# Antibody Fv variants against FlgN

The target is the flagellar biosynthesis protein FlgN.

Target sequence: MLALNDILNKITEMLQTLSTILQTEQQLLIENSTTNQLNDIINKKNELLIQLKLLDEKRIKLNKQFNIQPPYIENSAIATHWQLITDKTKLLANINRDNGLIIQNRMNITQQTINYLKGLNSPAIYTNNGYQQTDVILSKRAKV

Starting Fv, with each chain numbered sequentially: VH: QITLKESGPTLVKPTQTLTLTCTFSGFPPTPLPTTDSWIRQPPGKALEWLASIFSLGEKLYNPSLKSRLTVTKDTSKNQVVLTMTNMDPVDTATYYCARIKSTGLAYWGQGTLVTVSS VL: DIQMTQSPSSLSTSVGDRVTITCRASQDILDSLAWYQQKPGKAPKLLIHDADTLQSGVASRFSGSGSGTDFTFTISSLQPEDVATYFCQQSFIDSLTFGQGTKLEIK

A model of the two together, with the target as the first chain:
């Protein structure tokens, strides 16, 4: 119970930090902020997710060692805490997915605009990586 | 300033019941569950854990003393209370309250010496 | 119940020396171990938690290592103010268990 409570407290603190990071990411997306600022917050998010994964692996190891499992119904305090973590995790996962869709949509719009402008001067080969160099096509047609 | 303060009698006769109160002050509000503990130390001897109470109500007791111990918490007063029945001279010790942070007892009271004698 | 066996029980050494104290748990406690310093007449002071994590405000000459059952506490260069009793404590399942302590003295 002591070690499990400690892990759940640490997870809860990291979820609160993740909430701040996700709100900052969302604000940077709304403000149309620079790529450097957005990359910095994404790197912080990914680092925190790695730390959360390590803590969750420790929780799972504890579960095996004590032959217990979520939702920890044998202990009402632990079960209540686990429910709060589960609810918070679902909320933050939804926010992260929404931010990811905003990023993907902006990249798609940018690529479509680039392809349209290059179509006026020269046809561009659309690639599945979205930002392939068009130097080969432009070299053939002479630069406009 | 964060403080923990033990209060209660310093002299108890054999067979009597000891009641000690730990008062917490200066802690910032937190949504996280807290865990508070009672520990004793006989003069010149090792520390002995007595009981812990989680802010959500669960309690842990030292198995060798469990029949003699009761720990309770009054959140409105920021107090944790230890009751120990059937006191004996071997129970003479300094009694501490403490709060867990991570895997350690990061916050301790000053301790109160309780002497059990006729 | 989880027993903690601490060694040595006492140690006398010189200022500037490296001090090593060990604790052994009777079962695997992962990293759920803390180290304390206690001076006469005072409450214990937490030095290290999670086996190897230095508590805020504690001097960097103190360190801890280990996991599972075998744990080590080290003072890299002993200072006069480090004269005290040191002990470990586990907080793994449903109990807190303390080591018997190591009394550290200066020659």
């Amino acid at each position: 119970m002591l070690a499990l409570n400690d892990i759940l407290n640490k997870i809860t603190e990291m979820l609160q930090t993740l909430s701040t990071i996700l709100q900052t990411e969302q604000q940077l997306l709304i403000e149309n902020s620079t790529t450097n600022q957005l990359n910095d917050i994404i790197n912080k998010k990914n680092e925190l997710l790695i730390q959360l994964k390590l803590l969750d692996e420790k929780r799972i190891k504890l579960n095996k060692q004590f032959n217990i499992q979520p939702p920890y119904i044998e202990n009402s305090a632990i079960a209540t805490h686990w429910q709060l973590i589960t609810d918070k995790t679902k909320l933050l996962a939804n926010i992260n997915r929404d931010n990811g869709l905003i990023i993907q949509n902006r990249m798609n719009i940018t690529q479509q605009t680039i392809n349209y402008l290059k179509g006026l001067n020269s046809p561009a080969i659309y690639t599945n990586n979205g930002y392939q160099q068009t130097d080969v096509i432009l070299s053939k047609r002479a630069k406009v | 300033q964060i403080t923990l303060k033990e209060s209660g009698p310093t002299l108890v006769k054999p067979t009597q019941t000891l009641t000690l109160t730990c008062t917490f002050s200066g802690f910032p509000p937190t949504p996280l569950p807290t865990t508070d503990s009672w520990i004793r130390q006989p003069p010149g001897k090792a520390l002995e854990w007595l009981a812990s109470i989680f802010s959500l109500g669960e309690k842990l007791y030292n198995p060798s003393l469990k029949s003699r111990l009761t720990v309770t918490k009054d959140t409105s007063k920021n107090q944790v209370v230890l009751t120990m029945t059937n006191m004996d001279p071997v129970d003479t010790a300094t009694y501490y309250c403490a709060r867990i942070k991570s895997t350690g007892l990061a916050y301790w009271g000053q301790g109160t010496l309780v002497t059990v004698s006729s | 119940d989880i027993q903690m066996t601490q060694s040595p029980s006492s140690l006398s050494t010189s200022v500037g020396d490296r001090v090593t104290i060990t604790c052994r748990a009777s079962q695997d406690i992962l990293d759920s171990l803390a180290w304390y310093q206690q001076k006469p007449g005072k409450a214990p002071k937490l030095l290290i938690h999670d086996a190897d994590t230095l508590q805020s405000g504690v001097a960097s000459r103190f360190s801890g290592s280990g996991s599972g059952t075998d744990f080590t506490f080290t003072i890299s260069s002993l200072q006069p103010e480090d004269v005290a009793t040191y002990f470990c404590q586990q907080s793994f399942i449903d109990s807190l268990t303390f080591g018997q302590g190591t009394k550290l003295e200066i020659k």

Every structure and binding effect described here is predicted by computation, not measured.

## Light p.Ser32Phe

With light p.Ser32Phe, the binder may well bind less avidly than the baseline, the best design so far, which here is the starting Fv. Light Ser32, in CDR-L1, only grazes target Ala3. Phenylalanine offers more surface, but the variant cannot be placed reliably on the target, so contacts do not explain the loss. The edit is dropped.

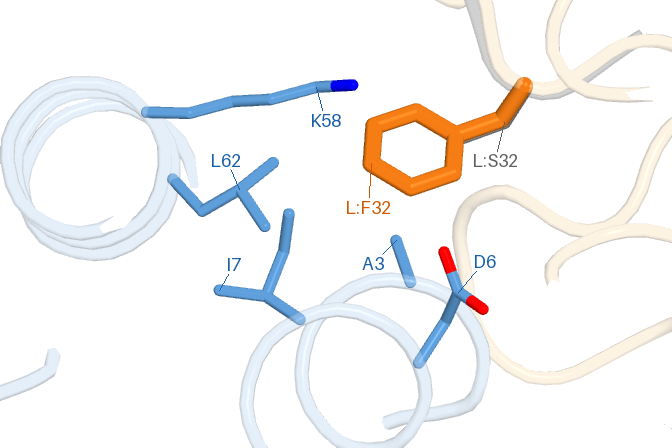
Light p.Ser32Phe near target Ala3, Ile7 and Lys58, with the old side chain gray, the new one orange and target residues blue. These views use one predicted model apiece and draw its polar contacts as dashes; only those that persist from model to model count as bonds in the text.

## Light p.Leu96Met

As a result of light p.Leu96Met, predicted affinity decreases. Light Leu96, in CDR-L3, rests against target Leu2. The new contacts are uncertain, but flexible methionine may fit there less snugly than branched leucine. The baseline stands.

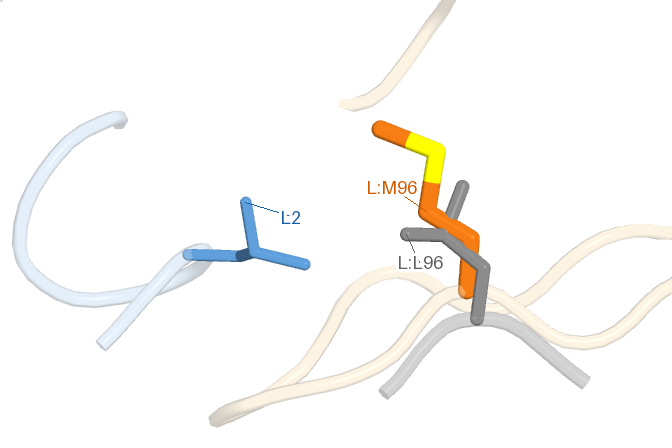
Light p.Leu96Met beside target Leu2.

## Light p.Ile93Ser

Once light p.Ile93Ser is in the sequence, affinity is expected to be lower. Light Ile93, in CDR-L3, forms backbone-to-backbone hydrogen bonds with target Met1 and Leu2 and leans on target Phe66. The variant has no dependable binding geometry; possibly this baseline needs the nonpolar contact. Isoleucine stays.

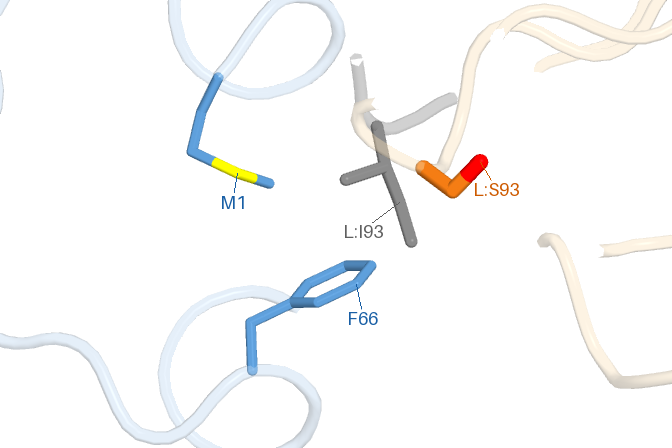
Light p.Ile93Ser with target Met1 and Phe66.

## Light p.Asp94Trp

The computed outcome of light p.Asp94Trp is a less stable complex. Light Asp94, in CDR-L3, brushes target Met1 and Leu2. Tryptophan's placement is unresolved, but it adds bulk and removes a negative charge near the target's N-terminus, and either could hurt. The edit is set aside.

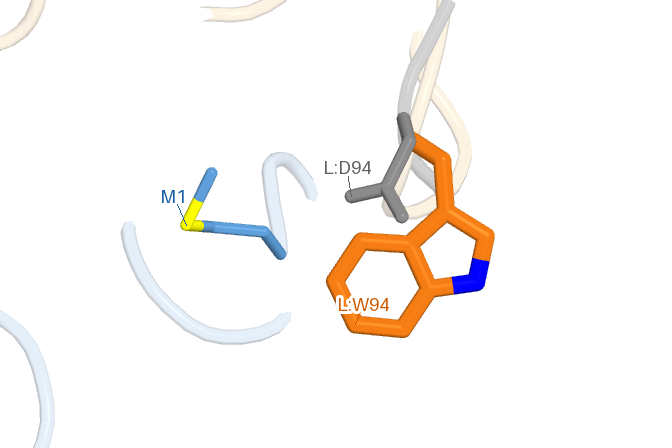
Light p.Asp94Trp near target Met1, with the variant overlaid on the baseline's pose.

## Heavy p.Leu56Phe / light p.Ser91Leu

After heavy p.Leu56Phe / light p.Ser91Leu, the binder shows a predicted loss in affinity relative to the baseline. Heavy Leu56, in CDR-H2, contacts target Ala77, while light Ser91, in CDR-L3, meets target Leu2. Either larger replacement could crowd its site, but the modelled complex is too uncertain to tell. Neither is kept.

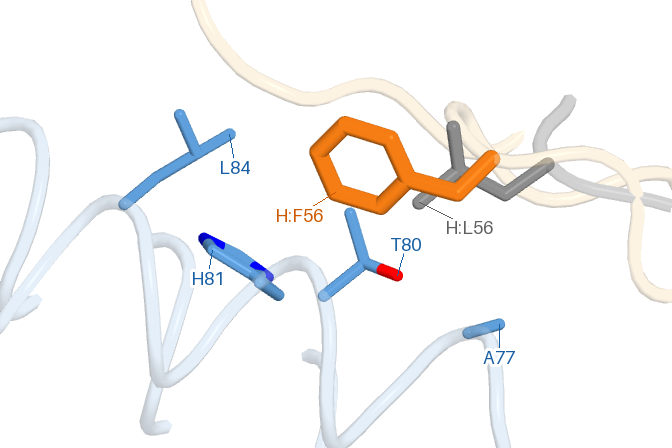
Heavy p.Leu56Phe with target Ala77, Thr80, His81 and Leu84.

## Heavy p.Leu56Ser / light p.Phe92Asn

With heavy p.Leu56Ser / light p.Phe92Asn, the binder is predicted to bind less avidly. Light Phe92, in CDR-L3, nestles among target Ala3, Leu62, Gln65 and Phe66, and heavy Leu56 covers target Ala77. No reliable arrangement emerges for the variant. Smaller polar residues plausibly suit these largely nonpolar sites poorly, though the two effects cannot be separated. Both edits are dropped.

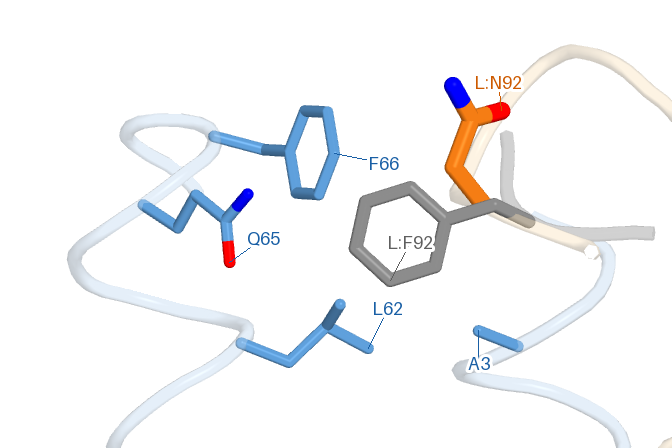
Light p.Phe92Asn among target Ala3, Leu62, Gln65 and Phe66.

## Heavy p.Phe54Tyr / light p.Phe92Leu

Following heavy p.Phe54Tyr / light p.Phe92Leu, computed affinity roughly holds. Heavy Phe54, in CDR-H2, lies against target Met1 and Asn5, which tyrosine only skims. Light Leu92 keeps the backbone hydrogen bond to target Ala3 and the contacts with target Leu62 and Phe66, but loses the packing against target Ala3 and Gln65.

Elsewhere, heavy Glu58 and Leu60 release target Met1, and heavy Leu60 also leaves target Leu2. New contacts may compensate: heavy Ile100 with target Leu2, heavy Thr103 with target Asp6, and light Asp94 with target Met1. The baseline is unchanged.

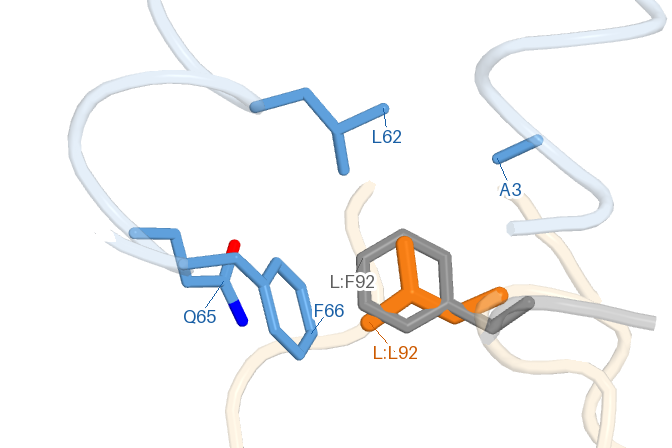
Light p.Phe92Leu among target Ala3, Leu62, Gln65 and Phe66.

## Heavy p.Pro33Thr / light p.Asp28Leu

Once heavy p.Pro33Thr / light p.Asp28Leu is in place, modelled affinity is lower. Heavy Pro33, in CDR-H1, sits against target His81, and light Asp28, in CDR-L1, makes a backbone hydrogen bond to target Gln65. The variant's contacts are undetermined; losing either proline's rigidity or aspartate's charge could matter. The pair is discarded.

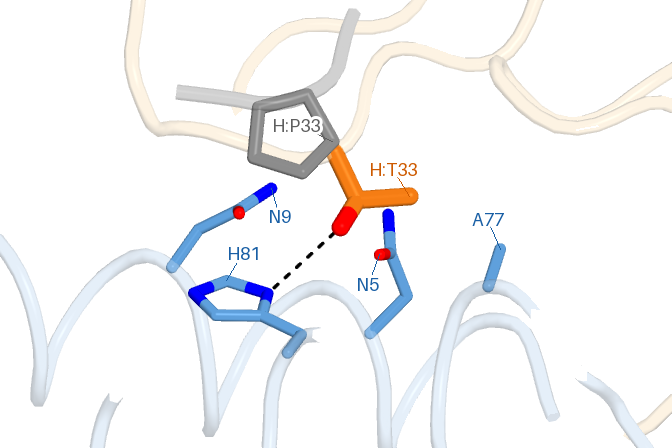
Heavy p.Pro33Thr with target Asn5, Asn9, Ala77 and His81.

## Light p.Asp94Pro

Light p.Asp94Pro is predicted to destabilize the complex. Aspartate's faint contacts with target Met1 and Leu2 give way to an ill-defined interface. Since proline and tryptophan both fare worse despite their different shapes, the missing carboxylate is a plausible common cause. Aspartate remains.

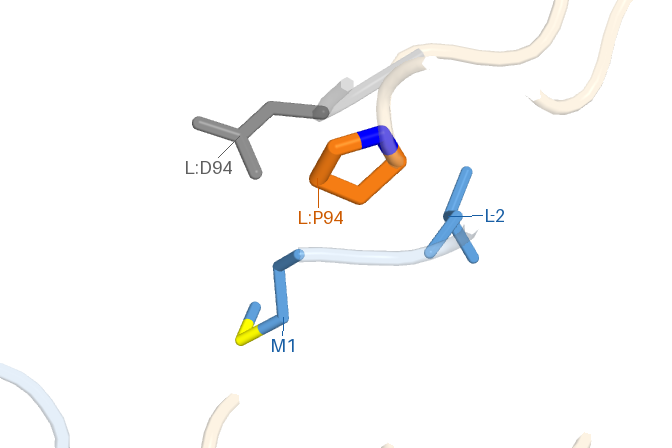
Light p.Asp94Pro near target Met1 and Leu2, with the variant overlaid on the baseline's pose.

## Light p.Ile93Leu / light p.Ser95Ala

After light p.Ile93Leu / light p.Ser95Ala, expected affinity falls below the baseline's. Light Ile93 links target Met1, Leu2 and Phe66, whereas light Ser95 scarcely reaches target Leu2. Both edits are conservative, and without a trustworthy structure the loss is unexplained. Neither carries forward.

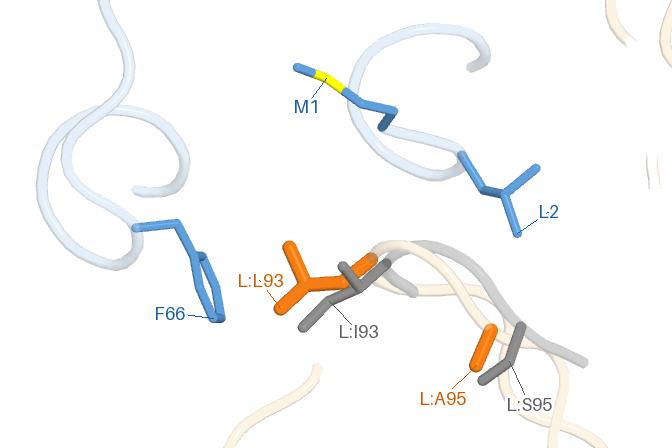
Light p.Ile93Leu / light p.Ser95Ala with target Met1, Leu2 and Phe66.

## Heavy p.Thr35Val

With heavy p.Thr35Val, the modelled binder grips the target more avidly. This CDR-H1 position makes only marginal contact with target Leu2 and Asn5, before and after. Heavy Pro33 gains a backbone hydrogen bond to target Asn9, while heavy Glu58 and Leu60 lose contact with target Met1. Exchanging a hydroxyl for a methyl may help indirectly by settling the loop. The variant becomes the baseline.

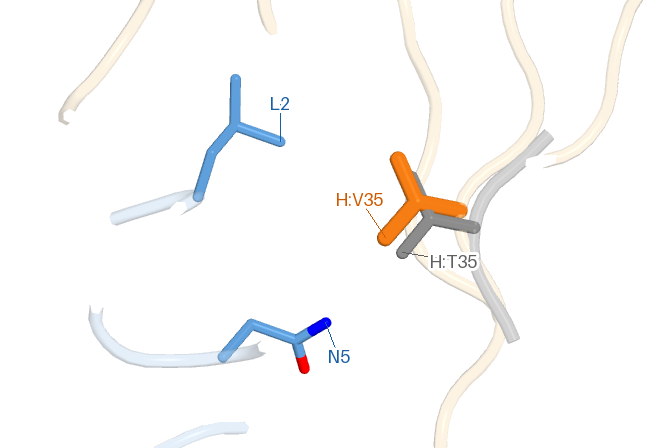
Heavy p.Thr35Val beside target Leu2 and Asn5.

## Light p.Leu30Ile / light p.Ser32Phe

As a result of light p.Leu30Ile / light p.Ser32Phe, predicted affinity increases. In the baseline, light Leu30 only brushes target Lys58 and Gln65; isoleucine presses against both and against target Lys61. Where serine grazes target Ala3, light Phe32 engages target Ala3, Asp6, Ile7 and Lys58. Heavy Glu58 regains target Met1, and light Ser91 loses target Leu2.

Broader CDR-L1 packing probably underlies the gain. Because light p.Ser32Phe alone fares worse in the starting Fv, the ring may depend on light Ile30, heavy Val35 or both. Both edits join the baseline.

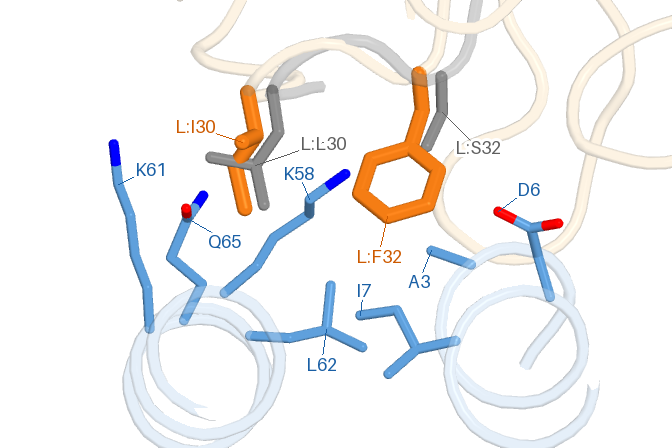
Light p.Leu30Ile / light p.Ser32Phe with target Ala3, Asp6, Ile7, Lys58, Lys61 and Gln65.

## Light p.Ile93Ser on the updated baseline

Once light p.Ile93Ser is in this sequence, computed affinity is higher. Isoleucine's backbone hydrogen bonds to target Met1 and Leu2 and its packing against target Phe66 disappear, leaving serine in slight contact with target Leu2 and Phe66. These losses do not explain the gain. The opposite result in the starting Fv suggests that the intervening edits change what this loop needs. Serine is carried forward.

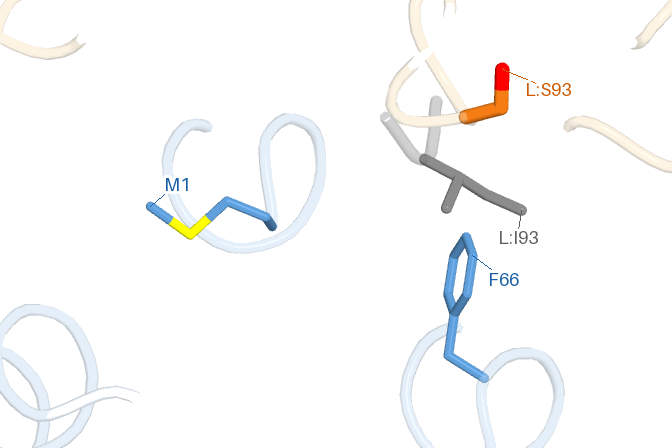
Light p.Ile93Ser beside target Met1 and Phe66.

## Light p.Asp94Trp on the updated baseline

The predicted outcome of light p.Asp94Trp is a far less stable complex. Light Asp94 now hydrogen-bonds to the backbone of target Met1 and Leu2 and lies against that methionine. The variant cannot be positioned with confidence, but tryptophan lacks the oxygens to accept those bonds, which may explain the large penalty. The edit is rejected.

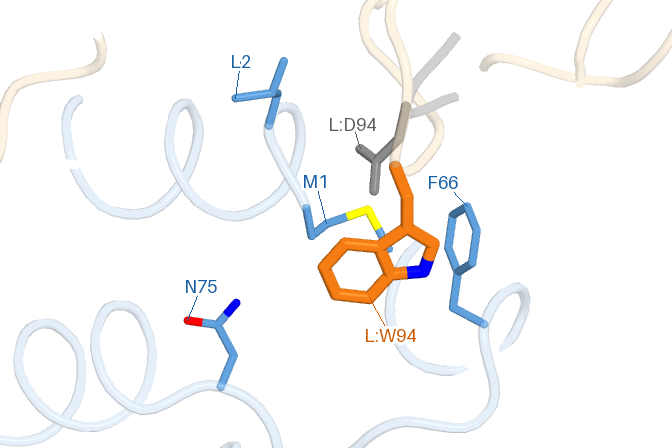
Light p.Asp94Trp with target Met1, Leu2, Phe66 and Asn75.

## Heavy p.Thr35Val / light p.Leu30Ile / light p.Ser32Phe / light p.Ile93Ser

The best design overall carries these four edits. It is predicted to bind far better than the starting Fv, and its interface is modelled with moderate confidence.

Final sequence: VH: QITLKESGPTLVKPTQTLTLTCTFSGFPPTPLPTVDSWIRQPPGKALEWLASIFSLGEKLYNPSLKSRLTVTKDTSKNQVVLTMTNMDPVDTATYYCARIKSTGLAYWGQGTLVTVSS VL: DIQMTQSPSSLSTSVGDRVTITCRASQDIIDFLAWYQQKPGKAPKLLIHDADTLQSGVASRFSGSGSGTDFTFTISSLQPEDVATYFCQQSFSDSLTFGQGTKLEIK

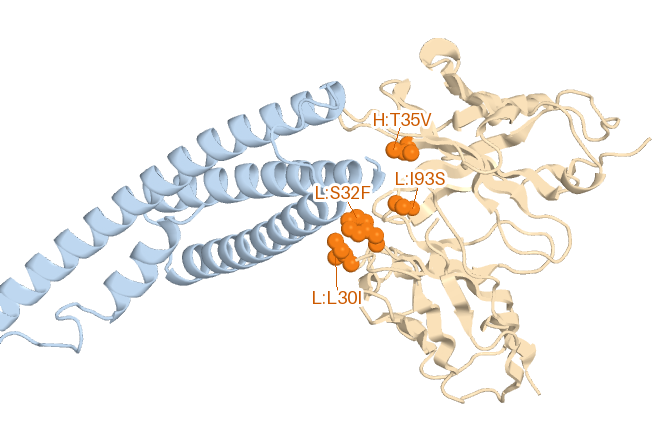
The whole final complex, with the target pale blue, the binder pale orange and side chains that differ from the start as orange spheres.

The predictions favor a binder that surrounds the target's N-terminus. Nonpolar side chains at heavy Val35, Phe54 and Ile100 and light Leu96 gather around target Leu2, while light Asp94 accepts hydrogen bonds from the backbone of target Met1 and Leu2.

Along the helices, they favor hydrophobic packing: light Phe92 against target Leu62, Gln65 and Phe66, light Ile30 and Phe32 together around target Lys58, heavy Leu32 against target Asn9, Thr12 and Glu13, and heavy Leu56 against target Ala77. Acidic partners suit the target's lysines, with light Asp28 bridging to target Lys61, light Asp31 to target Lys58, and light Asp50 to target Lys10 and Lys58, despite its closeness to target Asp6.

The predictions disfavor tryptophan or proline at light 94, methionine at light 96, and small polar residues at heavy 56 and light 92 together. Light Phe32 and Ser93 are favored only in combination with other retained edits, so neither should be transferred alone.